# Fitting a nanobody to the strand surface of NapD

An exposed face of β-strands poses an awkward chemical problem, because greasy and polar side chains lie close together and a binder must cover the former without stranding the latter. Such was the site on the chaperone NapD from Thalassobaculum, and the binder was a 120-residue nanobody (VHH).

Target sequence: MSAECHIASLLIQCRPTALEALAATIGAEPGVEVPITDPTGTLIAMLESPDQGTIADLAHRFTGLAGVLSCNLVFHGIDGEAGQPDPTALAGNGKAEGVDDERA

Starting nanobody: DVQLVESGGGLVQAGGSLGLSCAASGTISGINNMGWYRQAPGKQREMVATSPSPDNIVYADSAKGRFTISRDNAKNTVYLQMNSLKPEDTAVYYCNYIALVRRYEFGLYWGQGTQVTVSS

This is the structural model for those sequences.
């Protein structure tokens, strides 16, 4: 097998007013693209790295960016192999202005 | 393809309750985010509640304590129970679905919306 490349997709909810700045900041990261944005404050970031730890670190950093309400891993696969949805989504650890995670 | 149909909207007095539902039809595979947004006249559409996974829920501050999102993955249906409604909750409510349509490719789907009107 060739060198592995992990591909992950993050679903990021954000304040609509922060959407353009966030898309620019997130898309500027090496190995990161933002193929989907929606004016209501939704974006999908696609991360590409030879190392899963880097993907986790990026997801954590993106969660901390100003205007981010949540950041969830919704896909993880290895390039050249079948990808599978990742059941360990990062829901509930997003940074959200006025959003509280005490829902039972 | 995926189509979303909301139901349950209507006119209610302040302090009342409404339950919304949104059912997806079509072929759905993979992990999906289900959520509720709303748009009041003259305002941008805003998040009310989302469920990025069955065990994870995010609420807007305006909804916390009054609204409850739930989902039934077997029916590809998301619900929003709205209690203690206020005139400020008057809006068109939309469900939103994010689904994997093929490897590495996501689709973002919106319903047509259902009107909720809360009279004082």
């Amino acid at each position: 097998m060739s060198a592995e490349c992990h591909i992950a997709s993050l679903l990021i909810q954000c304040r609509p007013t922060a959407l353009e700045a966030l898309a620019a900041t997130i898309g500027a990261e090496p190995g990161v693209e933002v193929p989907i944005t929606d004016p209501t404050g939704t974006l999908i970031a696609m991360l590409e790295s030879p190392d899963q730890g880097t993907i986790a670190d990026l997801a954590h950093r993106f969660t901390g960016l100003a205007g981010v309400l949540s950041c969830n891993l919704v896909f993880h696969g290895i390039d050249g192999e079948a990808g599978q949805p990742d059941p360990t989504a990062l829901a509930g650890n997003g940074k959200a202005e006025g959003v509280d995670d005490e829902r039972a | 393809d995926v189509q979303l149909v909301e139901s349950g909207g209507g006119l209610v007095q302040a302090g009342g309750s409404l339950g919304l539902s949104c059912a997806a039809s079509g072929t759905i595979s993979g992990i999906n985010n289900m959520g509720w947004y709303r748009q009041a006249p003259g305002k941008q559409r805003e998040m009310v509640a989302t469920s990025p996974s069955p065990d994870n829920i995010v609420y807007a501050d305006s909804a916390k304590g009054r609204f409850t999102i739930s989902r039934d993955n077997a029916k590809n249906t998301v619900y929003l129970q709205m209690n203690s409604l206020k005139p400020e909750d008057t809006a068109v409510y939309y469900c939103n679905y994010i689904a994997l349509v093929r490897r590495y490719e996501f689709g973002l789907y919106w319903g047509q919306g259902t009107q909720v009107t809360v009279s004082s």

Residues are numbered sequentially along each chain, without antibody numbering conventions. Every structure and every verdict on binding here was computed, and none was measured.

At the start, the nanobody's CDR3 lay across the target's Ile7, Ser9, Leu11, Asp38, Ile44, Val74 and Phe75. CDR1 touched Leu11, CDR2 touched Asn72, and the framework gathered around Thr40. A script chose the edits, and each mutant was built from and compared with the incumbent, the best design so far. Edits always refer to the nanobody, and the residues they contact belong to the target. The modelled pose moved at least somewhat in every mutant, so all explanations are inferences.

## 1. N32I and P52V

Asn32 in CDR1 had no stable contact, while Pro52 in CDR2 rested on the target's Asn72. Predicted binding was improved, and this mutant became the incumbent.

Ile32 now packed against Val74, Val52 kept the Asn72 contact, and the nanobody's Phe106 reached Ile36. Pairing two aliphatic side chains at Val74 was a plausible source of the gain, although neither edit was tested alone.

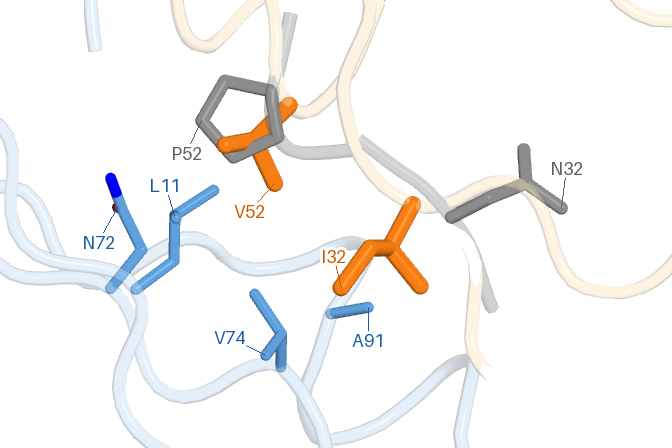
P52V and N32I near target Leu11, Asn72 and Val74, with old side chains gray, new ones orange and target residues blue. Throughout, dashed lines are the polar contacts of just the one model drawn; some don't hold up in repeat predictions, and the text doesn't count them.

## 2. V58L

Val58 in CDR2 touched the target's Leu69. Lengthening it by one carbon was predicted to improve binding greatly, and the edit was carried forward.

Leu58 held Leu69 and also reached Gln13, while the nanobody's Phe106 let go of Ile36. Leucine branches farther from the backbone than valine does, which probably let it span both target residues.

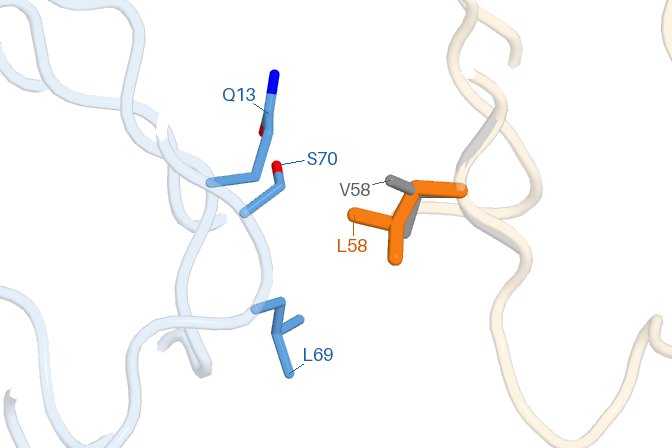
V58L beside target Gln13, Leu69 and Ser70, with the old binder laid onto the new pose.

## 3. G30N, L100M and Y104R

Gly30 in CDR1 had no regular partner. In CDR3, Leu100 lay on the target's Phe75, and Tyr104 on Ile7 and Phe75. Together the edits improved predicted binding, and all three entered the incumbent.

Arg104 packed on Met46 and formed a salt bridge with Glu48, Met100 stayed on Phe75, and Asn30 remained free. Elsewhere, the nanobody's Arg103 lost a salt bridge to Asp86, and its Phe106 left Val74. Arginine's aliphatic stem and charged tip suit a methionine beside a glutamate, though its share of the gain was not isolated.

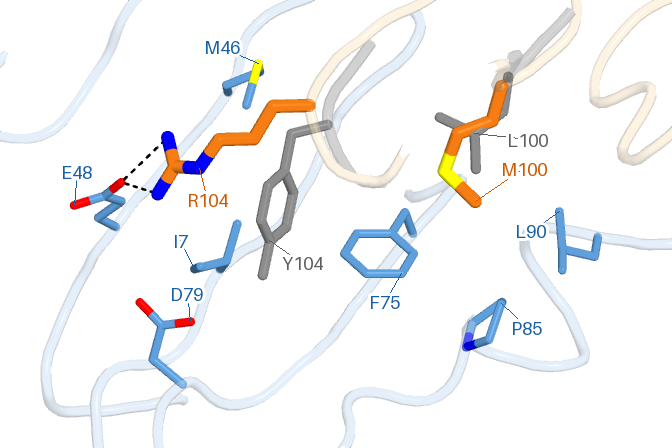
Y104R and L100M among target Ile7, Met46, Glu48 and Phe75.

## 4. V52I, M100R and R102G

Val52 sat on the target's Asn72 and Met100 on Phe75, whereas Arg102 in CDR3 held nothing consistently. Predicted binding was sharply reduced.

Ile52 added Leu11, Arg100 still met Phe75, and Gly102 touched nothing, but the nanobody's Arg103 came off Phe75. A new charge beside that ring or a glycine loosening the loop could have been responsible.

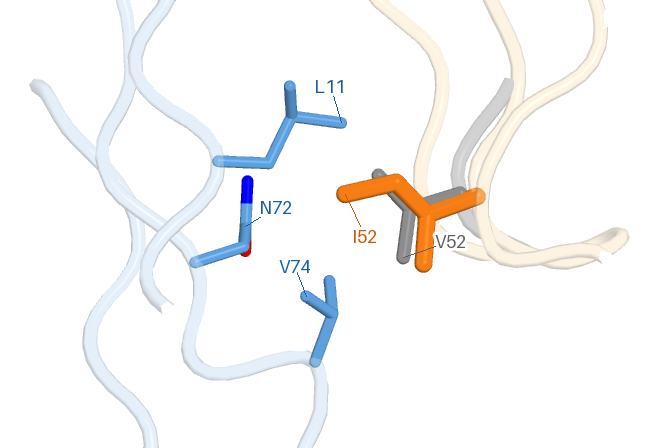
V52I near target Leu11, Asn72 and Val74, with the old binder superimposed on the new pose.

## 5. N33Y

Asn33 in CDR1 lay against the target's Leu11. Tyrosine here was predicted to impair binding.

The ring touched both Leu11 and Gln13. The nanobody also gained a hydrogen bond from Thr50 to Gln13, a salt bridge from Arg104 to Asp79 and a contact from Phe106 to Ile36, while Leu108 lost Ile36. These additions did not explain the decline, but the bulky ring may have forced a poorer overall fit.

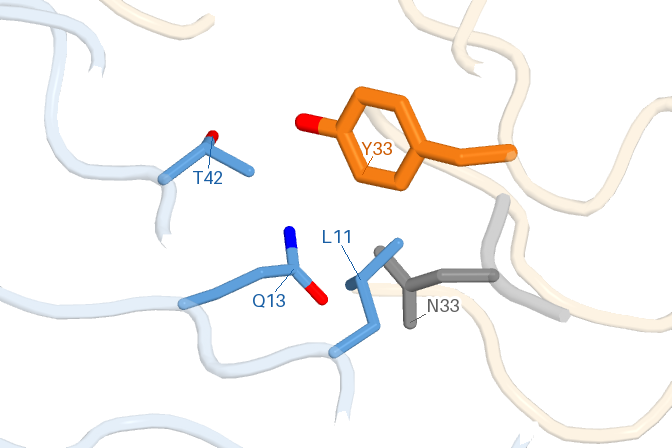
N33Y beside target Leu11, Gln13 and Thr42.

## 6. I31V and I32M

In CDR1, Ile31 lacked a steady partner and Ile32 covered the target's Val74. The pair reduced predicted binding.

Val31 remained free and Met32 still met Val74, so the contacts offered no explanation. Flexible methionine may have fitted less snugly, or Ile31 may have helped shape the loop.

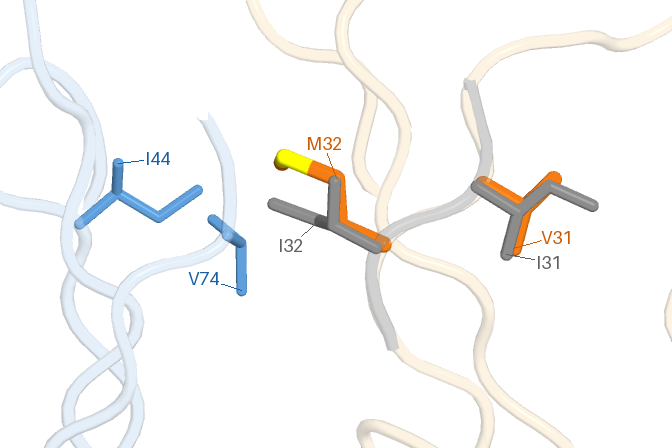
I32M and I31V with target Ile44 and Val74, the old binder overlaid on the new pose.

## 7. N30G, L58A and F106Q

Asn30 had no stable contact, Leu58 spanned the target's Gln13 and Leu69, and Phe106 in CDR3 covered Ser9, Ile44 and Met46. Predicted binding fell steeply.

Gly30 touched nothing, Ala58 lost both partners, and Gln106 kept only Ile44. The nanobody's Arg103 also left Phe75. Stripping hydrophobic cover from two patches at once was the likely cause, though the cost could not be divided between them.

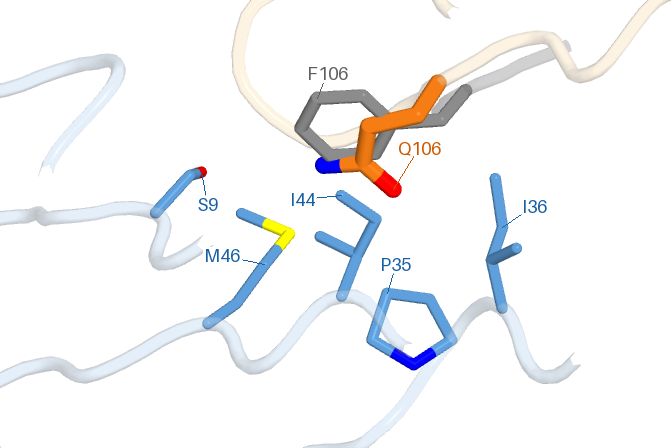
F106Q amid target Ser9, Ile36, Ile44 and Met46.

## 8. S29N and I98F

Ser29 in CDR1 was unengaged, and Ile98 in CDR3 only grazed the target's Leu11, Thr42 and Ile44. This mutant was predicted to impair binding severely.

Asn29 stayed free, while Phe98 packed on Ile36 and Ile44. Around it, the nanobody's Thr50 gained packing and a hydrogen bond with Gln13, Phe106 traded Ser9 for Ile36, and Leu108 lost Ile36. The ring may have crowded its CDR3 neighbours out of their positions.

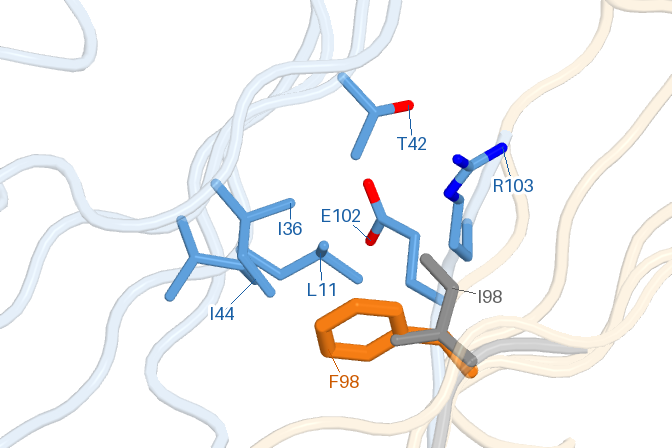
I98F near target Leu11, Ile36, Thr42 and Ile44.

## 9. R102A

The nanobody's Arg102 made no persistent contact. With alanine there, predicted binding was essentially unchanged, and the incumbent was retained.

Ala102 found no partner either. The arginine side chain thus seemed dispensable, so losing its charge was unlikely to explain mutant 4, although glycine could have had its own effect on the backbone.

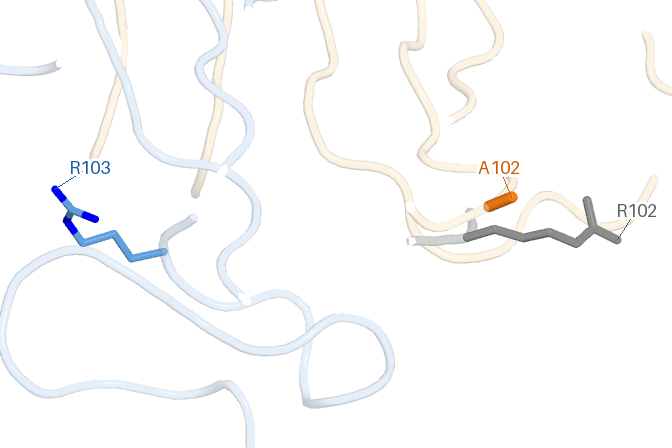
R102A shown with the target's Arg103.

## 10. F106Y and L108I

Phe106 covered the target's Ser9, Ile44 and Met46, and nearby Leu108 lay on Ile36 and Asp38. Predicted binding was greatly reduced.

The nanobody adopted a different pose. Tyr106 packed on Ile7, Glu33 and Met46 and hydrogen-bonded to Glu33, while Ile108 moved to Pro35. A hydroxyl needing a partner, or a branch nearer the backbone, may have been incompatible with the original seat.

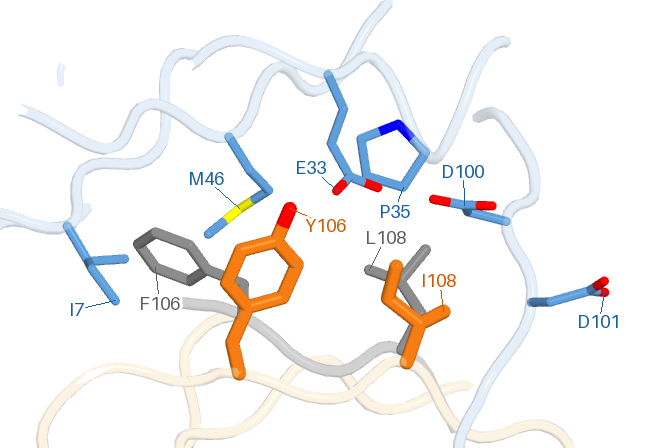
F106Y and L108I with target Ile7, Glu33, Pro35 and Met46, the old binder laid onto the new pose.

## 11. V52P, I57L and L58T

In CDR2, Val52 touched the target's Asn72, Ile57 had no lasting contact, and Leu58 bridged Gln13 and Leu69. A large drop in predicted binding followed.

Pro52 met Leu11 and Asn72, Leu57 stayed free, and the nanobody's Phe106 picked up Ile36. Thr58 packed on and hydrogen-bonded to Ser70 but abandoned both of leucine's partners. That polar contact was probably poor compensation, though the other edits may have contributed.

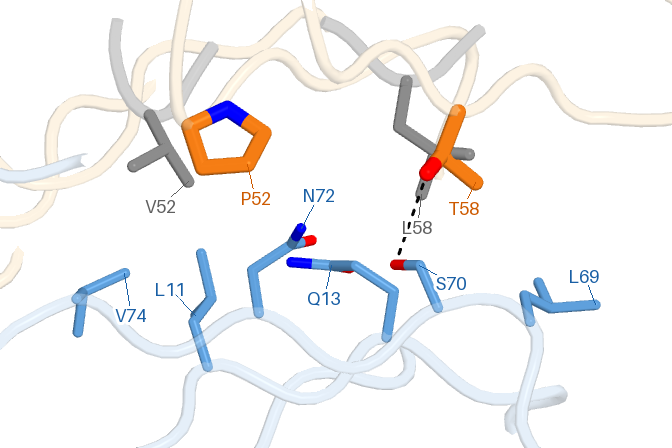
V52P and L58T near target Leu11, Gln13, Leu69, Ser70 and Asn72.

## 12. N30Y and M100W

Asn30 had no settled contact, and Met100 packed on the target's Phe75. The two aromatic replacements were predicted to impair binding.

Trp100 kept Phe75, both new rings touched Pro85, and the nanobody's Arg103 gained Asp79. Pro85 lies beyond the strands, in a probably mobile tail, where extra packing may be worth little.

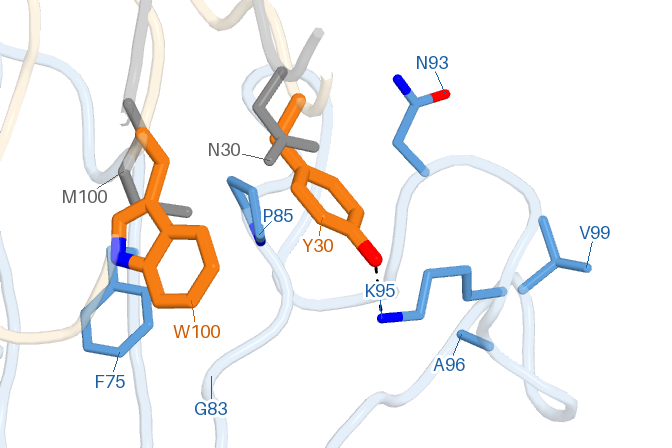
N30Y and M100W around target Phe75, Gly83 and Pro85.

## 13. I31T, V52A and S53R

Neither Ile31 in CDR1 nor Ser53 in CDR2 engaged the target steadily, while Val52 rested on its Asn72. Predicted binding was reduced.

Thr31 and Arg53 found no partners, Ala52 kept Asn72, and the nanobody's Phe106 added Ile36. The contacts left the loss unexplained, although alanine would have offered less surface to pack.

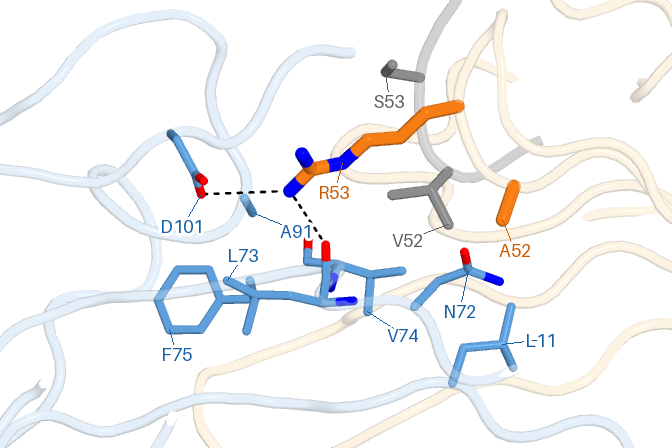
S53R and V52A near target Leu11, Asn72 and Val74.

## 14. N30S, I32L and M100F

Asn30 was free, Ile32 sat on the target's Val74, and Met100 on Phe75. The combination reduced predicted binding markedly.

Ser30 brushed Pro85, Leu32 kept Val74, and Phe100 touched Phe75 and Pro85. The nanobody's Arg103 moved from Phe75 to Ile7, and its Phe106 gained Ile36. The rigid ring may have displaced Arg103, though the altered shape at position 32 could also have mattered.

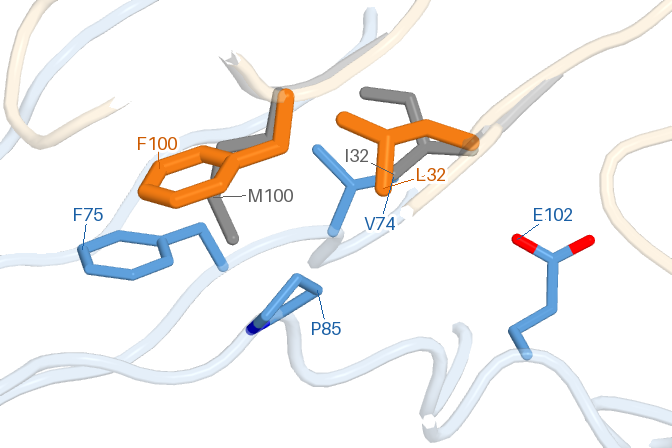
I32L and M100F with target Val74, Phe75 and Pro85, the old binder superimposed on the new pose.

## 15. L58T and V101L

Leu58 packed on the target's Gln13 and Leu69, while Val101 in CDR3 had no consistent partner. These edits were predicted to impair binding.

Thr58 touched only Ser70, and Leu101 remained free. As in mutant 11, threonine gave up the patch that leucine had covered, making it the likelier cause.

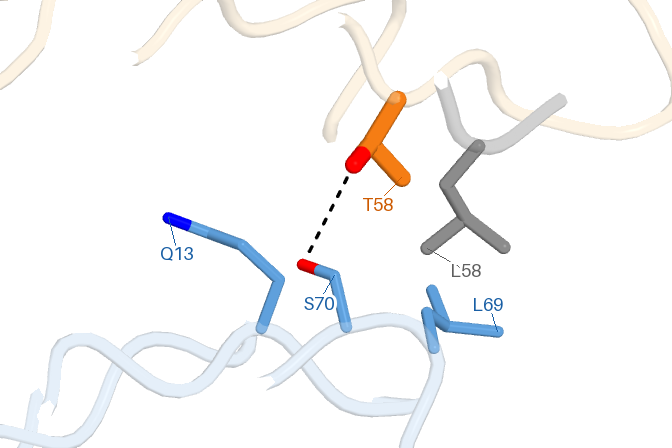
L58T beside target Gln13, Leu69 and Ser70.

## 16. S29D and I98T

Ser29 made no steady contact, and Ile98 lightly touched the target's Leu11, Thr42 and Ile44. Here predicted binding was reduced.

Asp29 stayed unengaged, and Thr98 only skimmed Ile44. Isoleucine may have been filling a hydrophobic gap, although placing aspartate near an acidic target could also have carried a cost.

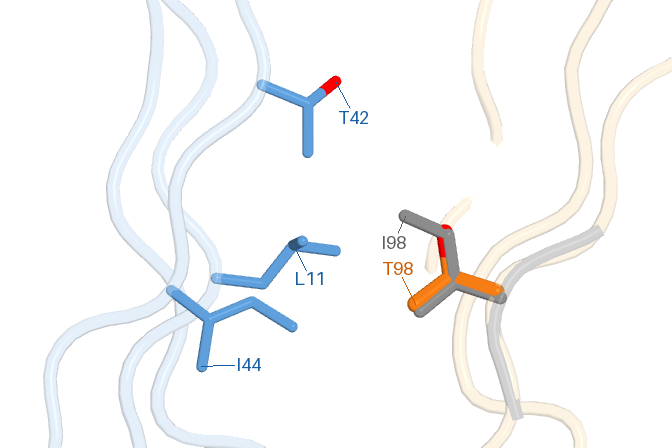
I98T near target Leu11, Thr42 and Ile44.

## The overall best design

Mutant 3 was the best design, carrying G30N, N32I, P52V, V58L, L100M and Y104R. Its predicted binding was greatly improved over the start, and its interface was modelled with confidence.

Final nanobody: DVQLVESGGGLVQAGGSLGLSCAASGTISNIINMGWYRQAPGKQREMVATSVSPDNILYADSAKGRFTISRDNAKNTVYLQMNSLKPEDTAVYYCNYIAMVRRREFGLYWGQGTQVTVSS

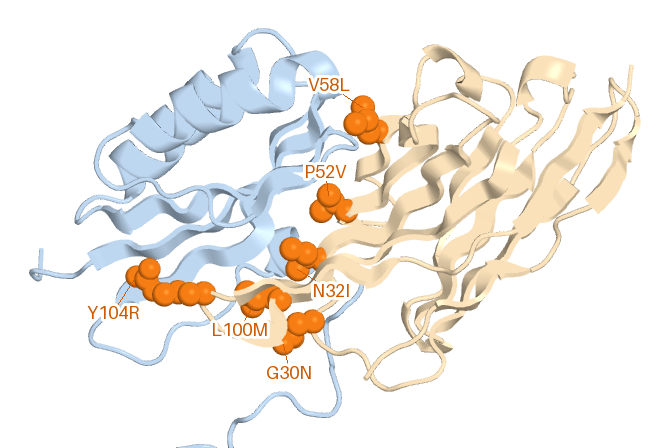
The final complex, with the target pale blue, the nanobody pale orange and side chains differing from the start as orange spheres.

## What this target wants

The predictions favored well-fitted hydrophobic side chains across the strands. The clearest case was the nanobody's Leu58, which spanned the target's Gln13 and Leu69 and clearly outperformed valine. Evidence from combined edits also favored Phe106 over Ser9, Ile44 and Met46, Leu108 on Ile36 and Asp38, Ile32 on Val74, Val52 on Asn72, Met100 on Phe75, and a medium-sized aliphatic residue at position 98.

Polar groups appeared best placed where they had partners. The nanobody's Arg104 paired with Glu48, its Arg103 lay on Phe75 and hydrogen-bonded to the Ile78 backbone, and its Asn56 hydrogen-bonded to Asn72. Framework Tyr37, Arg45 and Trp110, never edited, surrounded the target's Thr40.

The predictions disfavored replacing Asn33 with tyrosine, as well as mutants with aromatic rings at 98 or 100, small or polar residues at 58, or added polarity at 106. They favored preserving the fit along the strands over collecting extra contacts, which often accompanied weaker predicted binding.